# Mutating an antibody Fv against a BolA family protein

Target, a BolA family protein from Alteromonadaceae: MSINQTIQDMIINEITDAQVTVNNVGNGHFSLVVTAQAFVGKNMLAKHKLVLSAIAPLMTGPSAPVHAIDNLKTMLPTP

Starting Fv, numbered sequentially along each chain: VH: QVQLVQSGAEVKKPGASVKVSCKASGYTFTVHIISWVRQAPGQGLEWMGWILPAFGGTSYNQKLQGRVTMTTDTSTSTAYMELRSLRSDDTAVYYCARSKKGMRGAFYYWGQGTLVTVSS VL: DIVMTQSPDSLAVSLGERATINCKSSQSLDDEASGKRGLTWYQQKPGQPPKLLIYWGSKRASGVPDRFSGSGSGTDFTLTISSLQAEDVAVYYCQSNDWFQGTFGQGTKLEIK

Backbone model:
Amino acid sequence: MSINQTIQDMIINEITDAQVTVNNVGNGHFSLVVTAQAFVGKNMLAKHKLVLSAIAPLMTGPSAPVHAIDNLKTMLPTP
Amino acid sequence: QVQLVQSGAEVKKPGASVKVSCKASGYTFTVHIISWVRQAPGQGLEWMGWILPAFGGTSYNQKLQGRVTMTTDTSTSTAYMELRSLRSDDTAVYYCARSKKGMRGAFYYWGQGTLVTVSS
Amino acid sequence: DIVMTQSPDSLAVSLGERATINCKSSQSLDDEASGKRGLTWYQQKPGQPPKLLIYWGSKRASGVPDRFSGSGSGTDFTLTISSLQAEDVAVYYCQSNDWFQGTFGQGTKLEIK
């Protein structure tokens, strides 16, 4: 299973119905676009924390496969 | 159907090590954290740590003084907990447990428990 | 580390009466990002693993009877059994459920009076 798929799955495990686009920038750096109903009514800091908390196990420890999220976009679903 | 089936009871002497297994089935093993919890006879529950199987990321209870190592074998969907330098107060039932989607670390699925007895 | 303190350590309640178990955490369990509370309740009967009753402070797990309810916020949480049944005799545990650190309370033994 790829790291991109693992990031997607872990976000969906915690943010039901999330749609996730993962771009692997290299050397443990990633960019994410996450679309979810859970973001309604939240400011940018709260939305970013919700996503980052979902993948924090991938960022834990010296051998963690995710070193940094360079860009994170959090979007509301379109009607 | 999600199942967690643990290895059988063990009797150990102080100073030895024990490695308890937890075989998982019915779900995608690699992307779900497995947590370990123990319970000494007549005592409460103590969280020991967790492991994410996909990449071996771990976090341990500091009170275990670095004596614990958690690993997985993804080819057999099995998690392991090894506790080293055993003491008599390590006598406990050891559980593996897993959260369910959307429950964020609330343990919905539990193994049956493995009794480890440490006696001289 | 978060310290979880339950009260009382034990209680006896008559069948059909209300049982109340309290849990205090050393830090707020309110999660501003999700709007949920990182507090979980378990029931454990002798010789069995714990059974999940309540997650996110107040949500009942599948198959848990309606007589079980969870409430509270911040550092103060309550498990309520509205009408005690014989099968509810057990030890009850609260747990902080931070993704990477889960601390249990010491447990509350519930008996029939």

All structures and binding outcomes here are computational predictions, not measurements.

## Round 1

Heavy-chain T28F scored below the starting design, which remained the template. This CDR-H1 threonine had only grazed target M1. The mutant could not be placed reliably, leaving the loss unexplained.

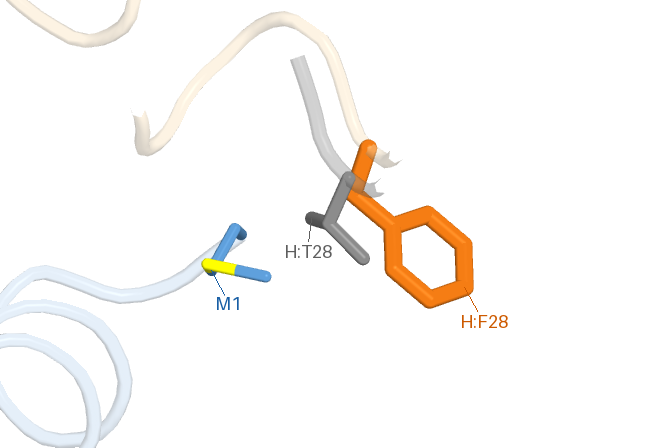
Heavy-chain T28F near target M1, with the old side chain gray, the new one orange and the target blue. These views use one predicted model apiece and draw its polar contacts as dashes; the text follows the consensus of the predictions, so the two can differ.

## Round 2

With heavy-chain G57N, computed binding went up, and the mutant became the template. The CDR-H2 glycine had made no lasting contact, whereas asparagine hydrogen-bonded to the backbone of target P57 and T60 and lay against S63 and A64. Its amide apparently suited this exposed backbone well enough to outweigh heavy-chain L52 losing target M10 and P57.

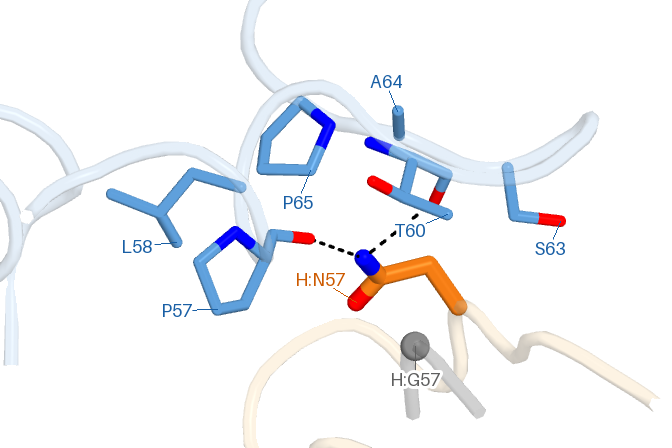
Heavy-chain G57N with target P57, T60, S63 and A64.

## Round 3

Heavy-chain L52F, N57V, S59D and K101R together were predicted to be severely damaging. No dependable structure emerged. Valine cannot form the side-chain hydrogen bonds that asparagine had made, although any of the four mutations may have contributed.

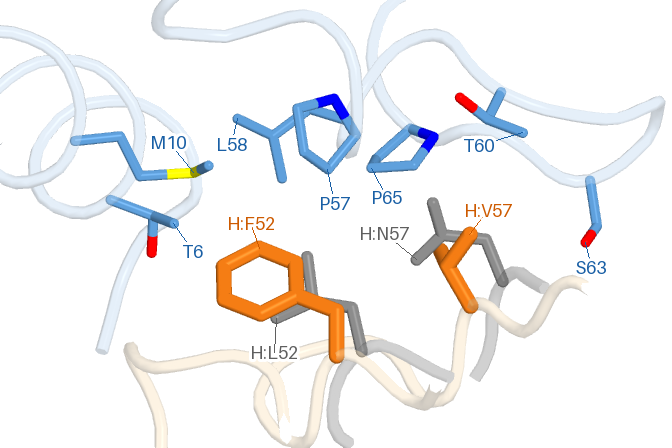
Heavy-chain N57V and L52F near target M10, P57, L58 and T60.

## Round 4

Computed binding went down with heavy-chain K101L, in CDR-H3. Leucine rested against target N13 as lysine had, and contacts elsewhere showed mixed gains and losses. A polar residue may be better company for that target amide, but the contacts gave no clear cause.

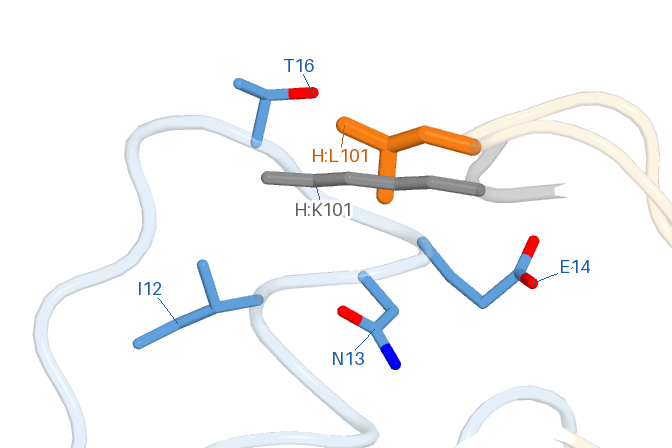
Heavy-chain K101L beside target I12, N13 and E14.

## Round 5

Heavy-chain N57D and G102K, combined with light-chain W99D and F100L, scored far below the template. The complex was too uncertain to interpret. The light-chain aromatics had covered target S53, A54 and P57, and both heavy-chain residues had made hydrogen bonds, so several supports may have failed at once.

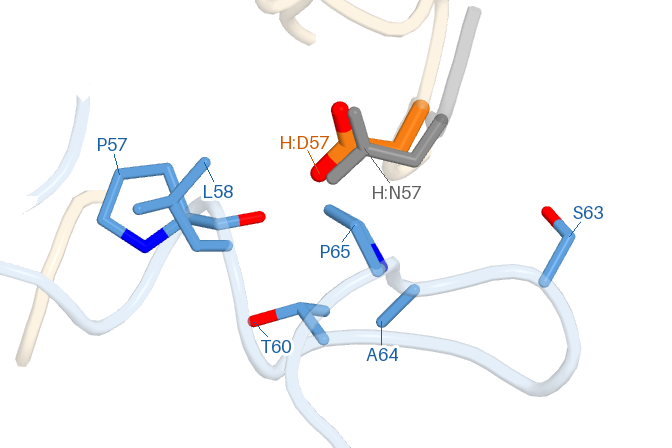
Heavy-chain N57D near target P57, T60 and S63.

## Round 6

Heavy-chain N57T was predicted to be damaging. Threonine kept the hydrogen bond to the target P57 backbone but lost T60, S63 and A64. Its shorter, branched side chain probably could not span the loop, and heavy-chain L52 regaining target M10 and P57 did not compensate.

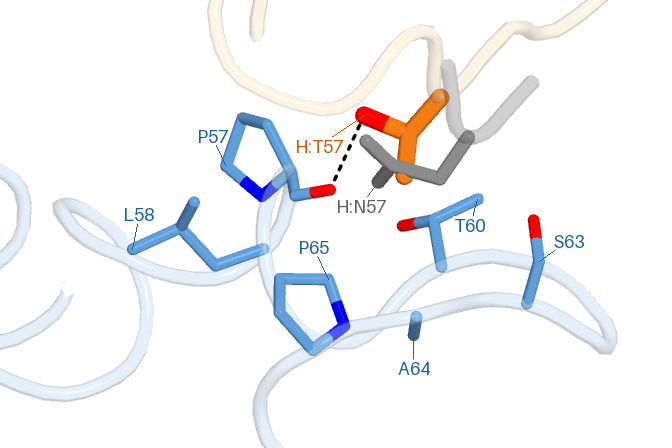
Heavy-chain N57T with target P57, T60, S63 and A64.

## Round 7

Heavy-chain F55R sent computed binding down. The CDR-H2 phenylalanine had nestled among target I3, T6, L58 and P65. Arginine gained a hydrogen bond to the target M1 backbone but let go of L58, while heavy-chain N57 lost its bond to target T60. This largely hydrophobic patch seemed to prefer a ring to a charge.

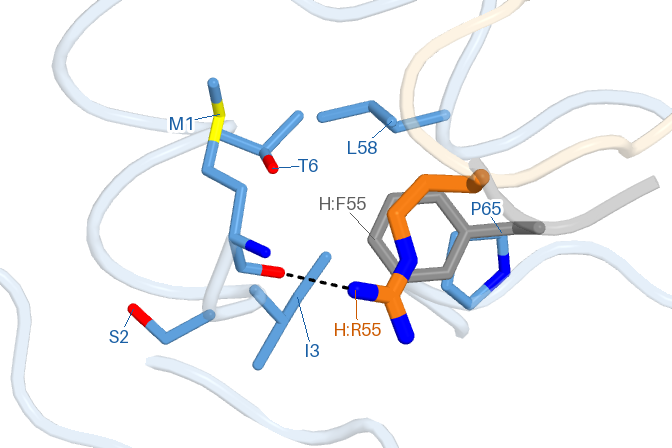
Heavy-chain F55R among target M1, I3, T6, L58 and P65.

## Round 8

Heavy-chain I33L scored far above the template and was carried forward. Both isomers touched target P57 from CDR-H1, so the differences lay elsewhere. Heavy-chain R104 formed a salt bridge with target E14. Light-chain W99 traded its packing against target S53 for a hydrogen bond to that residue's backbone, and replaced light-chain F100 against target P57. Moving the side-chain branch may have let the neighbouring loops settle differently.

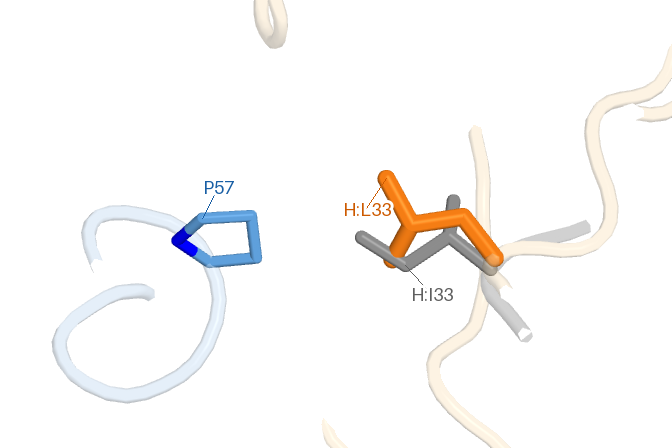
Heavy-chain I33L beside target P57.

## Round 9

Computed binding went down with heavy-chain V31P, L52I, N57P and T58Q. Heavy-chain P31 reached target T6, D9 and M10, and the isoleucine added target P57. However, the proline replacing asparagine met only target P65, giving up both hydrogen bonds, and heavy-chain F55 lost target L58. These losses plausibly outweighed the new packing.

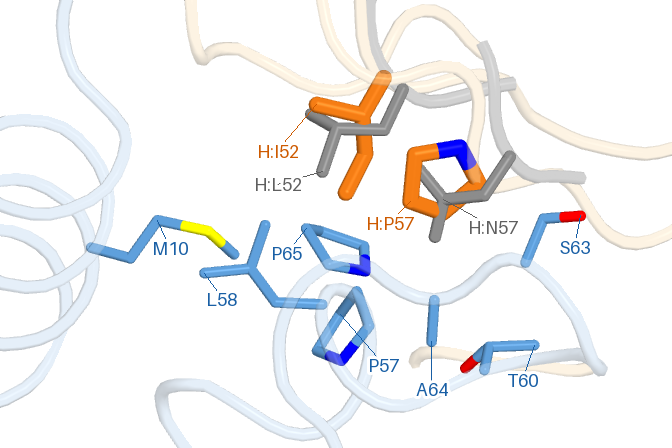
Heavy-chain N57P and L52I near target P57, L58, T60 and P65.

## Round 10

Heavy-chain L52N, G56D, K101R and G102A were predicted to be highly damaging as a set. Asparagine only skimmed target L58, where leucine had packed, and aspartate found no stable partner. Arginine stayed against target N13, but alanine lost glycine's main-chain hydrogen bond to it. Both CDR-H2 and CDR-H3 appeared to loosen, with no single mutation isolated.

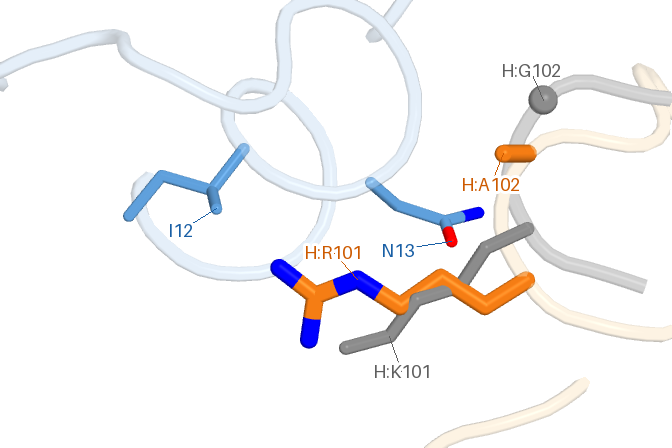
Heavy-chain K101R and G102A beside target I12 and N13.

## Round 11

Light-chain K59T left computed binding essentially unchanged and was not retained. Neither residue engaged the target consistently from this CDR-L2 position, which probably explains the indifference.

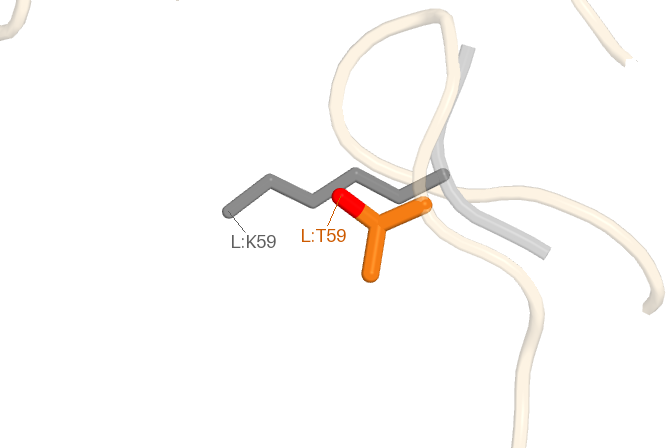
Light-chain K59T, with no target residue near enough to draw.

## Round 12

Heavy-chain V31L, N57Q and T58Q with light-chain E32Y scored far below the template. Leucine added target D9 and tyrosine reached target A46. Heavy-chain Q57, though, made neither of asparagine's hydrogen bonds, and the salt bridge from heavy-chain R104 to target E14 disappeared. An extra methylene may have misplaced the amide, although the other mutations clouded that reading.

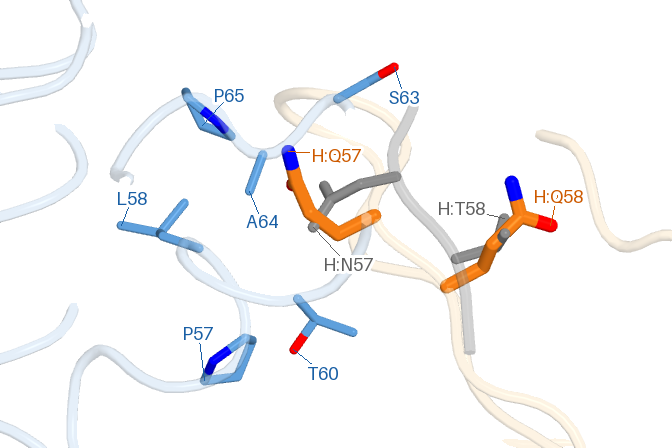
Heavy-chain N57Q and T58Q near target P57, T60 and P65.

## Round 13

Light-chain F100R was predicted to be tolerated, scoring about level with the template, which stayed. The CDR-L3 phenylalanine had lain against target A56 and T60, whereas arginine merely brushed A56. New heavy-chain contacts with target D9, M10 and E14 may have offset this and other light-chain losses.

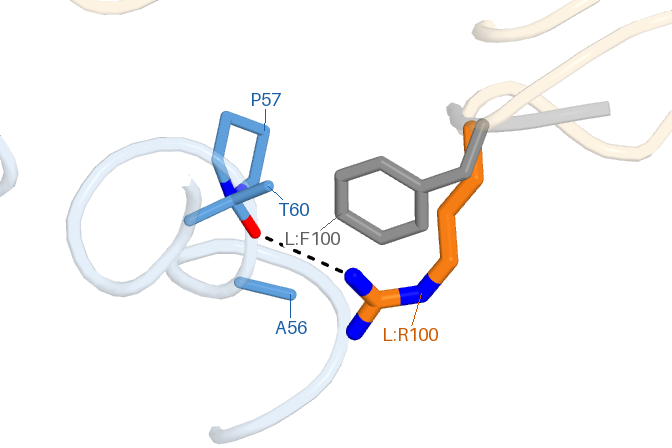
Light-chain F100R with target A56, P57 and T60.

## Round 14

Computed binding went down sharply with heavy-chain L33H, F55Y, T58D and G102A. Tyrosine kept the ring's contacts and hydrogen-bonded to target T6, aspartate stayed peripheral, and alanine this time preserved the main-chain bond to target N13. Histidine lost leucine's contact with target P57, making it a plausible but unproven culprit.

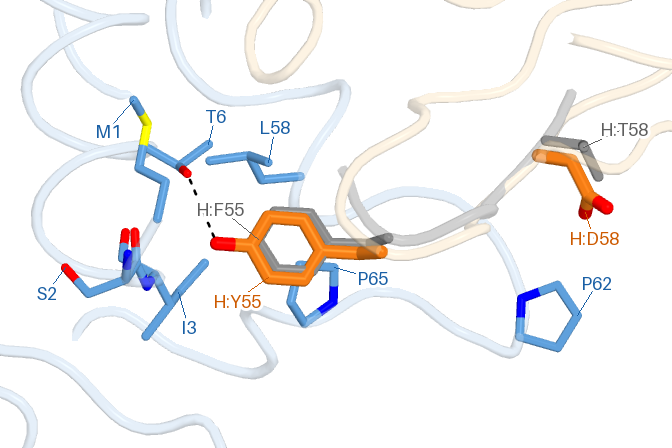
Heavy-chain F55Y and T58D near target I3, T6, L58 and P65.

## Round 15

Heavy-chain T28L, L33F, W50H and N57S scored far below the template. The model offered no trustworthy arrangement. The last three mutations all replaced residues touching target P57, so the fit around that proline may have been disrupted.

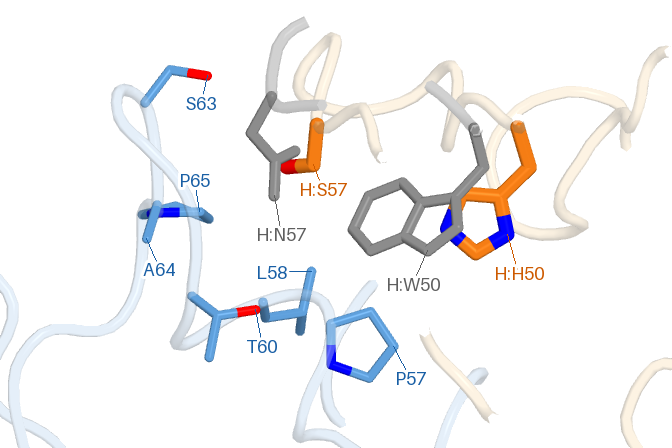
Heavy-chain N57S and W50H near target P57, L58 and T60.

## Round 16

Heavy-chain V31I, F55Y and M103Q with light-chain F100L were predicted to be advantageous, and all four entered the template. Isoleucine met target D9 where valine had met M1. Tyrosine again added a hydrogen bond to target T6, glutamine grazed target E14, and leucine covered target A56 and P57.

Heavy-chain R104 also gained packing against target E14 and hydrogen bonds to the backbone of S53 and A54, while light-chain W99 lost its bond to target S53. The richer polar network may explain the gain, but no mutation could be credited alone.

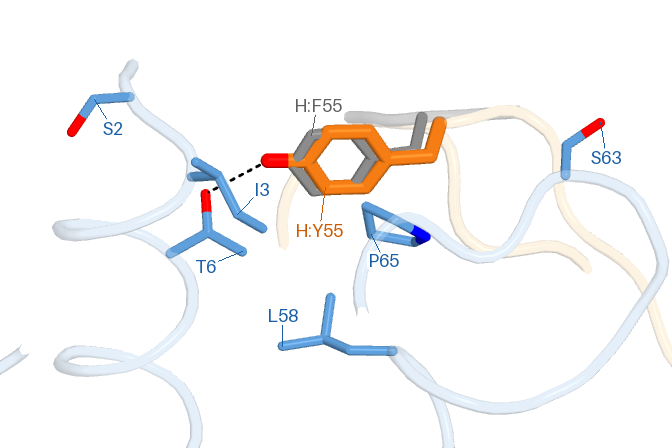
Heavy-chain F55Y among target I3, T6, L58 and P65.

## Round 17

Heavy-chain N57S brought computed binding down. Like threonine, serine bonded to the target P57 backbone but gave up T60, S63 and A64, again suggesting insufficient reach. Heavy-chain Y55 also switched its hydrogen bond from target T6 to the I3 backbone.

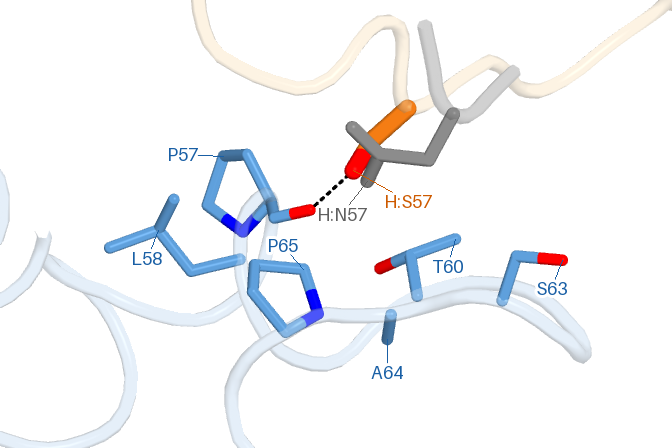
Heavy-chain N57S with target P57, T60, S63 and A64.

## Round 18

Heavy-chain I31L scored below the template. Leucine kept target D9 and added M1, while heavy-chain L52 gained target P57 and light-chain W99 lost target A54. These shifts did not readily explain the decline.

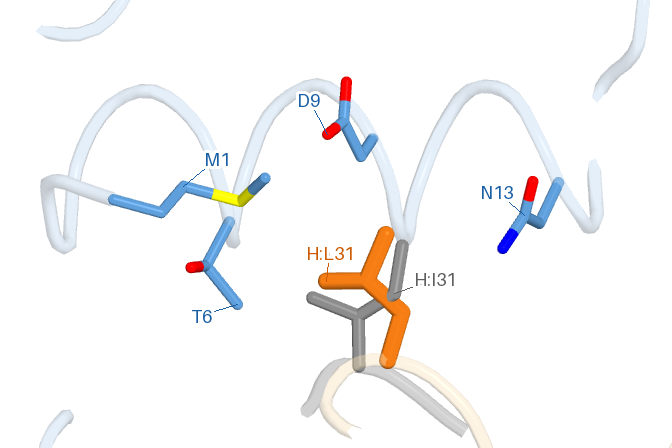
Heavy-chain I31L near target M1, T6, D9 and N13.

## The final design and what the predictions favor

The best design came from round 16 and scored far above the start, with a confidently modelled interface. It carried heavy-chain V31I, I33L, F55Y, G57N and M103Q, plus light-chain F100L.

Final sequence: VH: QVQLVQSGAEVKKPGASVKVSCKASGYTFTIHLISWVRQAPGQGLEWMGWILPAYGNTSYNQKLQGRVTMTTDTSTSTAYMELRSLRSDDTAVYYCARSKKGQRGAFYYWGQGTLVTVSS VL: DIVMTQSPDSLAVSLGERATINCKSSQSLDDEASGKRGLTWYQQKPGQPPKLLIYWGSKRASGVPDRFSGSGSGTDFTLTISSLQAEDVAVYYCQSNDWLQGTFGQGTKLEIK

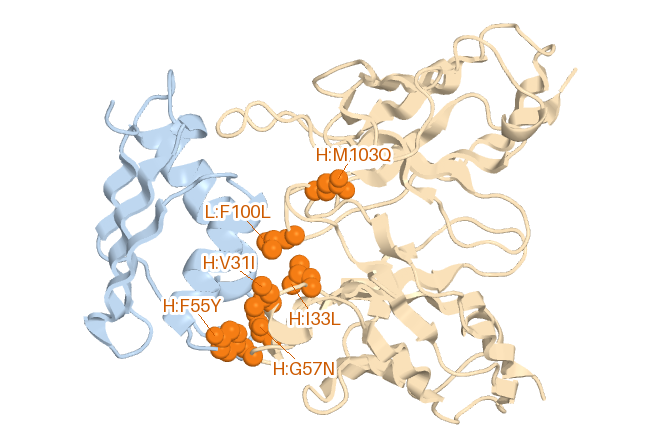
The whole final complex, with the target pale blue, the binder pale orange and mutated side chains as orange spheres.

The predictions most clearly favor asparagine at heavy-chain 57, bridging the backbone of target P57 and T60, and leucine at heavy-chain 33, joining heavy-chain W50 against target P57. They also favor an aromatic ring at heavy-chain 55 for the target's I3, T6, L58 and P65 patch, with heavy-chain L52 alongside, and isoleucine over leucine at heavy-chain 31.

The favored interface has heavy-chain K101 and G102 at target N13, and heavy-chain R104 paired with target E14. Light-chain W99 covers target E14, L50, S53 and A54, and the light-chain A33 backbone bonds to target K42. Of these, only heavy-chain K101 was tested alone. Light-chain 59 and 100 appear more permissive.

The predictions argue against shortening heavy-chain N57 to serine or threonine, or placing phenylalanine at heavy-chain 28, arginine at 55 or leucine at 101. They favor preserving the hydrogen bonds to the target backbone at P57 and T60 over trading them for extra packing.